The starting design was a 70-residue helical minibinder that laid its second and third helices against a methylated-DNA--protein-cysteine methyltransferase from Candidatus Marinimicrobia.

Target sequence: MTMTMTMTIHYSGLETIVGPMFVATHDAGVCALQFGANAEEDLVYYLAKTYRSAAIIPDQSGKNAETIKQLKEYFAGTRRTFELELAPVGTAFQRKVWSTLGTIPYGETRSYADVAALTGNPKACRAVGNANNKNPISVIIPCHRVIAADGTLGGYGGGEKFKMMLLNHECARYKT

Starting binder sequence: DVEEFFRKLRRALRRVKSERSLRKLIRYSRRILRIFARKSGGSPEEIYERFARLVRKYIRRIRRRNRRRR

The predicted pose of the binder on its target:
Amino acid sequence: MTMTMTMTIHYSGLETIVGPMFVATHDAGVCALQFGANAEEDLVYYLAKTYRSAAIIPDQSGKNAETIKQLKEYFAGTRRTFELELAPVGTAFQRKVWSTLGTIPYGETRSYADVAALTGNPKACRAVGNANNKNPISVIIPCHRVIAADGTLGGYGGGEKFKMMLLNHECARYKT
Amino acid sequence: DVEEFFRKLRRALRRVKSERSLRKLIRYSRRILRIFARKSGGSPEEIYERFARLVRKYIRRIRRRNRRRR
Repeated sequence: MTMTMTMTIHYSGLETIVGPMFVATHDAGVCALQFGANAEEDLVYYLAKTYRSAAIIPDQSGKNAETIKQLKEYFAGTRRTFELELAPVGTAFQRKVWSTLGTIPYGETRSYADVAALTGNPKACRAVGNANNKNPISVIIPCHRVIAADGTLGGYGGGEKFKMMLLNHECARYKT
Repeated sequence: DVEEFFRKLRRALRRVKSERSLRKLIRYSRRILRIFARKSGGSPEEIYERFARLVRKYIRRIRRRNRRRR
């Protein structure tokens, strides 16, 4: 007899300056955030890929209420830090990068090399960039605060518009 | 009805060859799925669980195919 307890992941949406945003939470904490025109299906795809035995359900019990409140405060300009339990899935290296990103203050930026050094692996600049791009909880884990050493947004163009929007929201300095 | 929805979904999933196409199918299918979940009156969790299980199966199939082509 197969008595499998299926994990339930609850997701909620909100509108933001970077478009529709969807956030997901399970018992261990916030586990995913996607934004943009395709945010909901991108979130569902990510969760289905990442969690082998999970129901992925619109939140009807307030599991994301606190997360939504803090996101609204962030975009309103009244919150600079998030106080949330996070449960990102990744390798040990990825989780170390994401933890390091969390130390970058609101309105500040760091280079990919700065982050590599902070992780204790200063040669890992490219690997930091890859981990930064695989951040499952964007905004809350502030991958947008990492930029190129010359002060530009980065070595590749994907997602620069959204990075710029978030940095401008934070009044951070960067080169165009 | 719900069973017809899942029959059509399964047929469409068999033809999906890329992650982009799968994401499009997820988008359209979940719009319809929400209608059935609202009308279930009981436990919409089962409908969402069934959907997630099917999608997960085909994500794995696409990823295996892509690995062989690399």

The binder's second helix lay along the target helix running from Glu40 to Lys49, meeting Val44, Tyr45 and several acidic side chains. Its third helix covered the end of that target helix, the following loop and the strand carrying Ile57 and Pro58. All structures and outcomes here were computed rather than measured, so real binding may differ.

The first design changed binder Arg56 to Leu. The arginine had rested against target Arg52 and hydrogen-bonded to the backbone of Ala48, Tyr51, Arg52 and Ala54. The design ranked far worse and had no reliable modelled placement on the target. Leucine offers neither a polar group nor a broad, flat surface, which may have made it a poor partner for this exposed stretch of backbone.

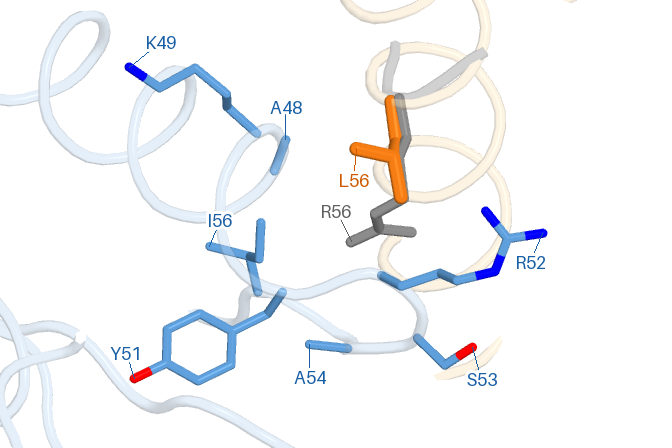
Arg56 to Leu, overlaid on the earlier design's pose near target Ala48, Tyr51, Arg52 and Ala54, with the old side chain gray, the new one orange and target residues blue. Each close-up shows one of several predicted models, with close polar atoms joined by dashes; only those that persist from model to model count as bonds in the text.

Again from the starting design, binder Leu22, which lay against target Tyr45, was changed to Lys. The replacement was computed to be unfavorable. No dependable pose emerged, perhaps because a flexible, charged side chain covered the aromatic ring less well than a compact hydrophobic one.

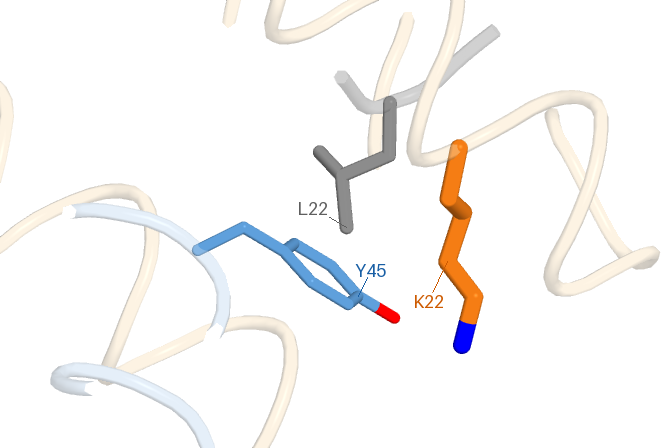
Leu22 to Lys beside target Tyr45.

Binder Ile59 to Val shortened a side chain in the third helix that had nestled among target Tyr45, Ala48 and Lys49. This was predicted to diminish binding sharply, and the binder's position became uncertain. Valine keeps the branched, nonpolar character of isoleucine but has one carbon fewer, so the result suggested that the full length was needed to fill this spot.

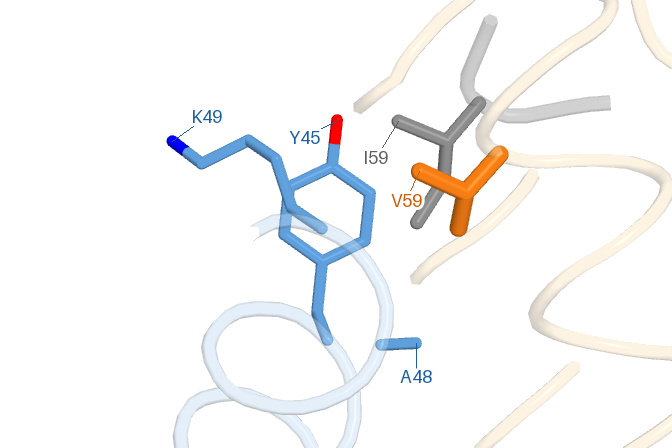
Ile59 to Val near target Tyr45, Ala48 and Lys49.

Binder Leu22 to Tyr put an aromatic ring where the leucine had met target Tyr45. The design ranked much worse than the start. With no trustworthy pose to inspect, the cause was uncertain, but the larger, stiffer side chain may not have fitted between the helices. Neither replacement at this position had matched leucine's modest, nonpolar shape.

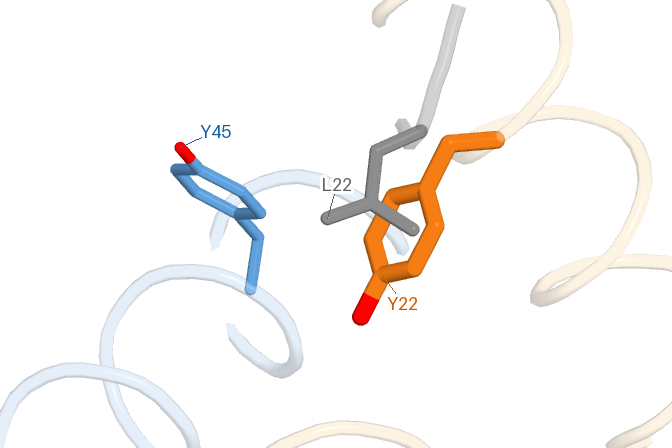
Leu22 to Tyr beside target Tyr45.

The next design changed Arg34 to Ala in the binder's second helix, where the arginine had formed a salt bridge with target Glu40. The modelled interaction got stronger, and this became the best design so far. Ala34 had no lasting contact with the target, so the contacts did not explain the gain. An exposed salt bridge often contributes little, and alanine may have helped by favoring the helix or easing repulsion among the binder's many arginines.

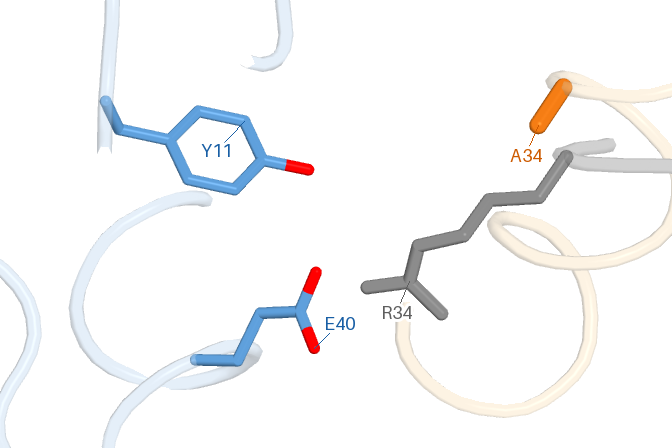
Arg34 to Ala near target Tyr11 and Glu40.

With Ala34 kept, binder Arg30 was changed to Leu. The arginine had touched target Tyr11 and Val44 and made hydrogen bonds to Tyr11 and the backbone of Ile56. The replacement was predicted to boost binding greatly, making this the best design so far. Leu30 gave up those hydrogen bonds and settled against target Glu40 and Val44, while binder Arg56 gained contact with target Ser53. Leucine probably covered the nonpolar surface of Val44 and the carbon stem of Glu40 without the cost of drawing a charged group out of water.

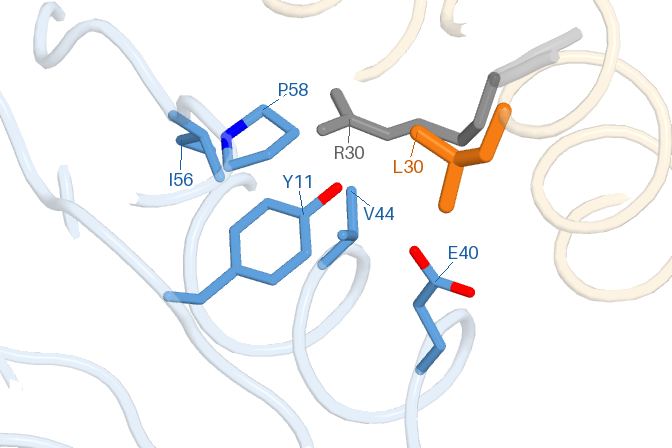
Arg30 to Leu among target Tyr11, Glu40, Val44 and Ile56.

In the design carrying Leu30 and Ala34, binder Val55, a neighbor of target Ala48, was changed to Gln. The modelled interaction got much weaker. Gln55 still touched Ala48, so no lost contact accounted for the drop. A plausible cause was that a longer, polar side chain now faced a methyl group that could offer its amide no hydrogen bond.

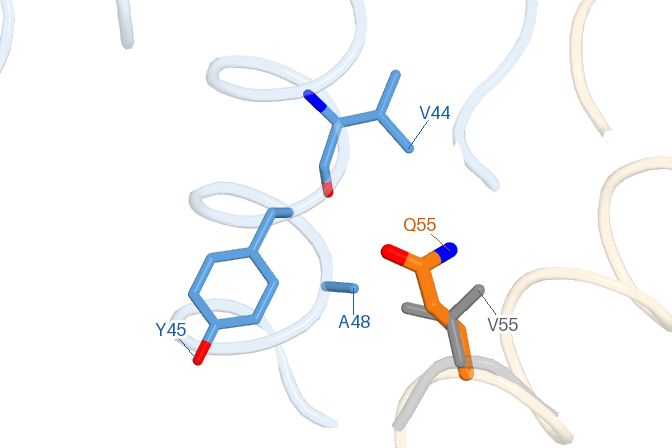
Val55 to Gln near target Val44, Tyr45 and Ala48.

Binder Ile59 to Thr placed a small polar residue at the position that touched target Tyr45, Ala48 and Lys49. It was computed to be strongly unfavorable. Thr59 kept Tyr45 and Lys49 but no longer reached Ala48, and a new contact between binder Arg63 and target Lys49 did not compensate. Threonine and valine are both shorter than isoleucine, so incomplete filling was a likely explanation for both results.

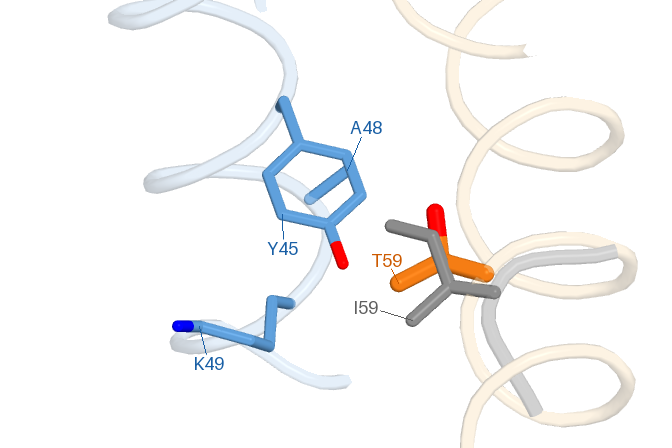
Ile59 to Thr near target Tyr45, Ala48 and Lys49.

Binder Glu49 to Lys reversed the charge of a residue that lay against target Ala55. The ranking hardly moved, and the replacement was not kept. Lys49 made the same contact, which suggested that the carbon stem common to both side chains did the touching while the charged tip mattered little.

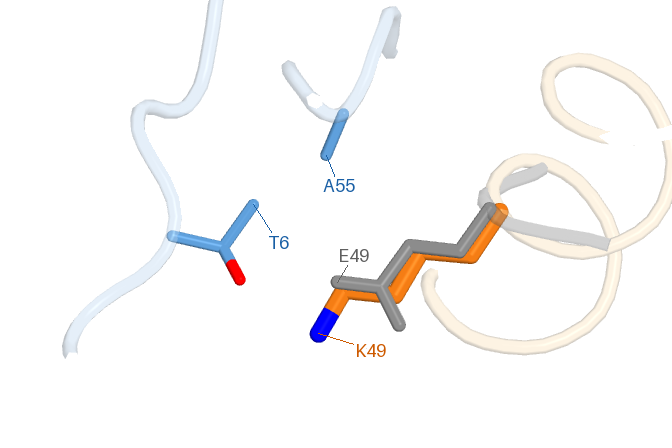
Glu49 to Lys near target Thr6 and Ala55.

Binder Arg56 was then changed to Tyr. In the best design so far, the arginine hydrogen-bonded to the target backbone at Ala48, Tyr51, Arg52 and Ala54 and lay against Ala48 and the stretch from Arg52 to Ala54. Predicted binding was about the same, so arginine stayed. Tyr56 made none of those hydrogen bonds and rested on target Ala48, Lys49 and Arg52. Elsewhere, binder Arg23 gained contact with target Glu41, and binder Tyr48 with target Ala55 and Ile56. Binder Arg27 lost its hydrogen bond to target Asn38, and binder Ile59 lost touch with target Ala48. The broad ring and these shifts may have made up for the missing bonds, which were evidently not indispensable in this design.

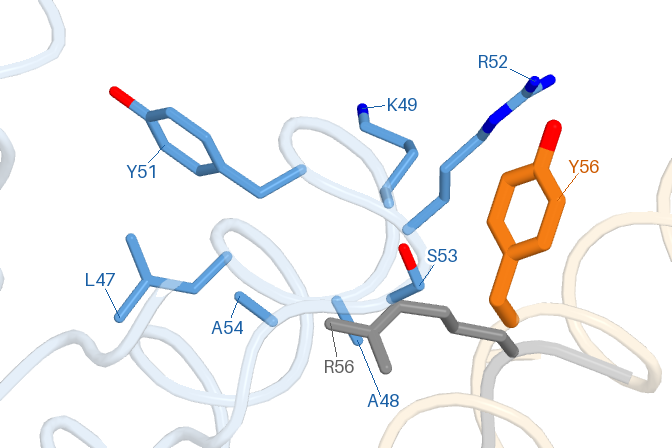
Arg56 to Tyr beside target Ala48, Lys49 and the loop from Tyr51 to Ala54.

Binder Arg56 to Gln put a neutral amide in place of the charged group bonded to that same target backbone. This design ranked about level with the best design so far and was not carried forward. Gln56 touched target Ala48 and Arg52 and kept hydrogen bonds to the backbone of Tyr51, Arg52 and Ala54, so a positive charge appeared unnecessary. Leucine had been tested before Leu30 and Ala34 were in place, however, so its result was not directly comparable with those for glutamine and tyrosine.

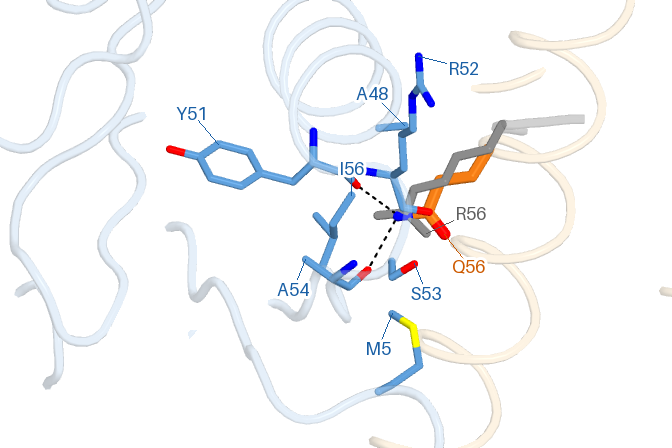
Arg56 to Gln beside target Ala48 and the loop from Tyr51 to Ala54.

Binder Arg63, whose positive charge sat close to that of target Lys49, was changed to Ala. The replacement was computed to be roughly neutral and was not retained. Ala63 made no persistent contact with the target. The repulsion it removed had probably been small, since long side chains at an exposed edge can move apart and are screened by water.

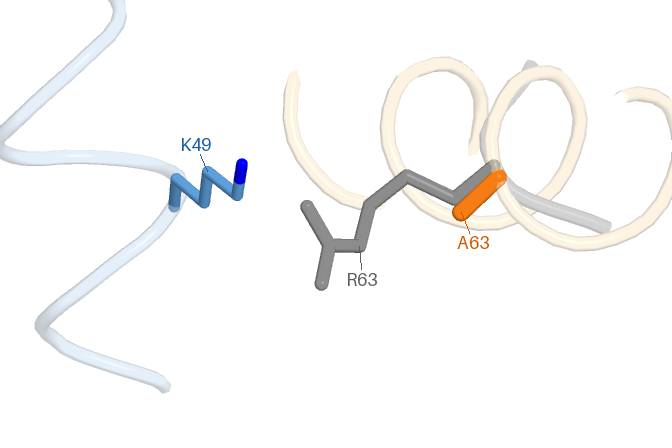
Arg63 to Ala near target Lys49.

Binder Glu19 to Trp enlarged a second-helix residue that had both leaned on target Tyr45 and hydrogen-bonded to it. The design ranked far worse. Trp19 still touched Tyr45, without the hydrogen bond, and binder Arg63 came into contact with target Lys49. The contacts alone did not explain so large a drop, though the bulky ring may have disturbed the close fit around Tyr45.

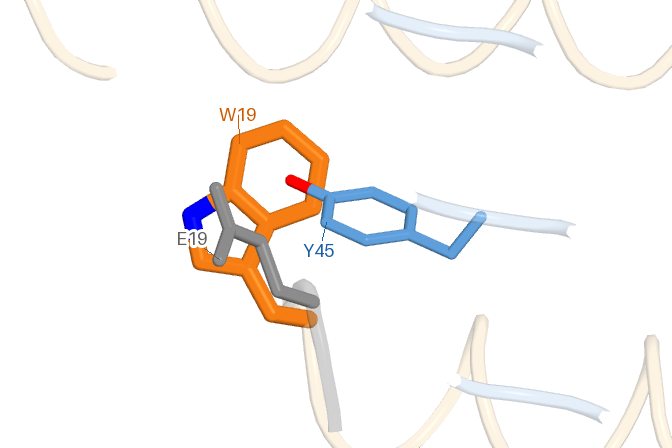
Glu19 to Trp beside target Tyr45.

Binder Glu19 to Gln kept the shape of the side chain bonded to target Tyr45 but removed its charge. The modelled interaction was essentially unchanged, and glutamate remained. Gln19 lay against the ring without hydrogen-bonding to it, which implied that neither the bond nor the charge had contributed much.

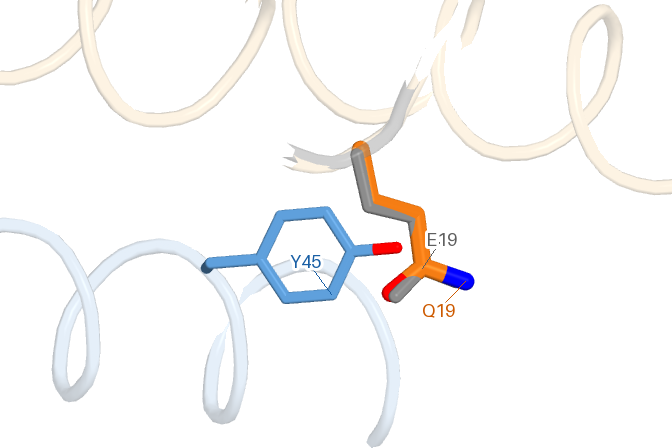
Glu19 to Gln beside target Tyr45.

Another design changed binder Glu19 to Thr, shortening the same partner of target Tyr45. It ranked much like the best design so far and was not adopted. Thr19 also touched the tyrosine with no hydrogen bond, so a long side chain did not seem to be required.

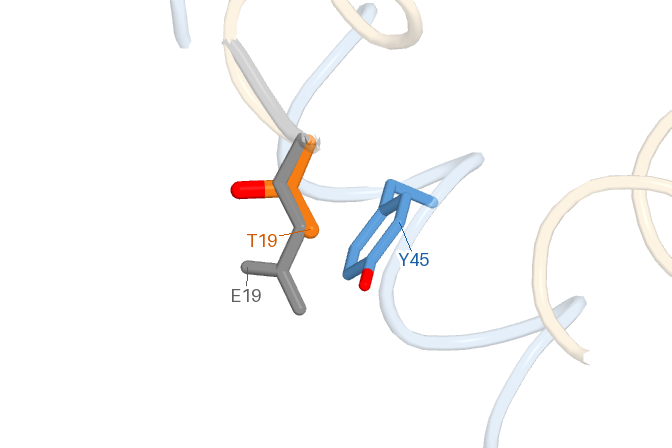
Glu19 to Thr beside target Tyr45.

In the third helix, binder Tyr48, which spread across target Ile57 and Pro58, was changed to Leu. Predicted binding was greatly diminished. Leu48 kept Ile57 but lost Pro58, and binder Glu49 lost its contact with target Ala55. Aromatic rings stack well against proline, and the smaller leucine was probably unable to span the strand and hold this end of the helix against it.

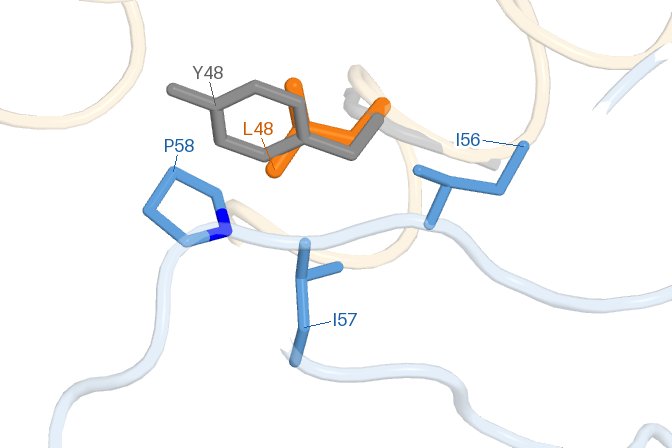
Tyr48 to Leu near target Ile56, Ile57 and Pro58.

Binder Glu49 to Arg gave the neighbor of target Ala55 a longer, positively charged side chain. The ranking showed no clear change, and the replacement was set aside. Arg49 kept Ala55 and also reached target Thr6, while binder Arg60 came near the like charge of target Arg52. As with lysine, the position seemed indifferent to charge, and the extra contact brought no net benefit.

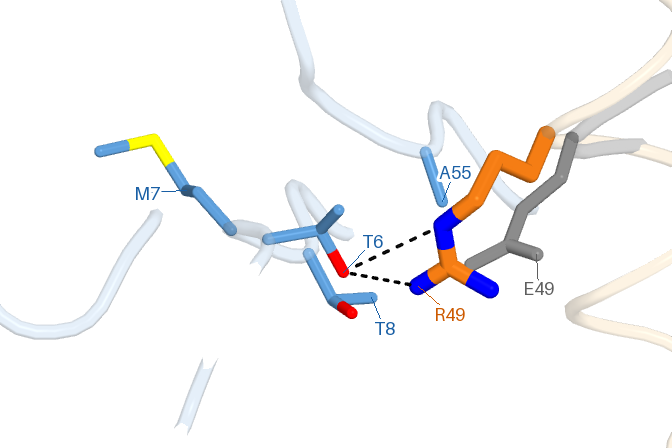
Glu49 to Arg near target Thr6, Met7, Thr8 and Ala55.

Binder Glu19 to Ala trimmed the residue that touched and hydrogen-bonded to target Tyr45 down to a methyl group. Predicted binding held about steady, and the replacement was not kept. Ala19 still touched Tyr45, and binder Arg63 was no longer close to target Lys49. With glutamine, threonine and alanine all tolerated, the penalty for tryptophan most likely came from its bulk.

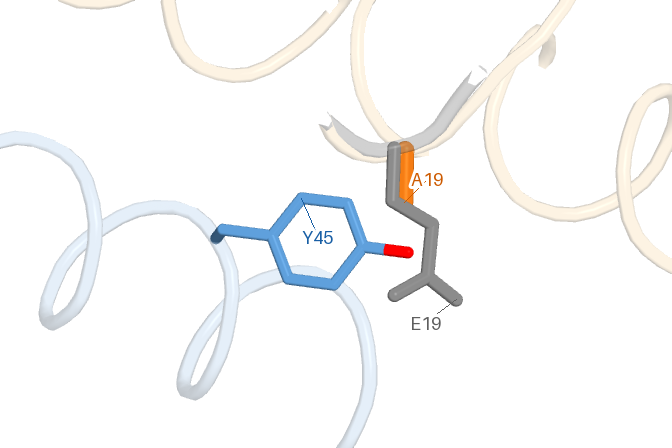
Glu19 to Ala beside target Tyr45.

The best design overall carried Arg34 to Ala and Arg30 to Leu. It ranked far better than the start and had a confidently predicted interface.

Final binder sequence: DVEEFFRKLRRALRRVKSERSLRKLIRYSLRILAIFARKSGGSPEEIYERFARLVRKYIRRIRRRNRRRR

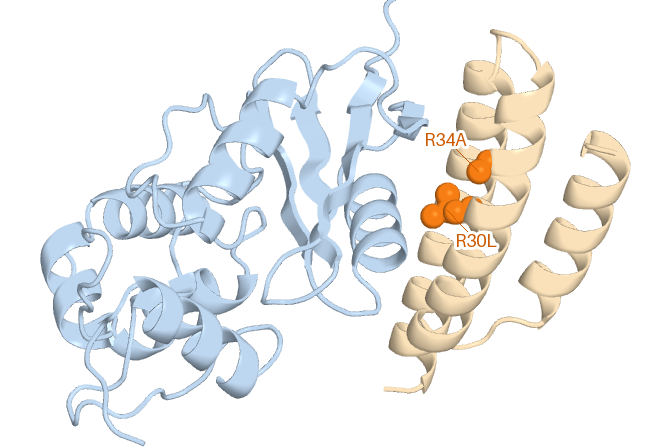
The whole final complex, with the target pale blue, the binder pale orange and the side chains that differ from the start as orange spheres.

The predictions favored a binder that covered target Val44, Tyr45 and Ala48 with closely fitted aliphatic side chains: Leu30 over Val44, Leu22 against Tyr45, Val55 against Ala48, and Ile59 among Tyr45, Ala48 and Lys49. They also favored the aromatic Tyr48 across target Ile57 and Pro58. At binder position 56, arginine or glutamine bonded to the target loop's backbone did about as well as tyrosine lying against it. Binder Ile26 on the central patch, and Arg23 and Arg27 in salt bridges with target Asp42 and Glu41, were never replaced, so their importance remained untested.

Binder positions 19, 49 and 63 tolerated changes of charge without gaining from them, and alanine was preferred to a salt-bridging arginine at 34. The predictions argued against arginine at 30, lysine or tyrosine at 22, glutamine at 55, shorter side chains at 59, leucine at 48 and tryptophan at 19, as well as leucine at 56, at least in the starting design. Overall, they rewarded nonpolar side chains of the right size more consistently than hydrogen bonds or paired charges.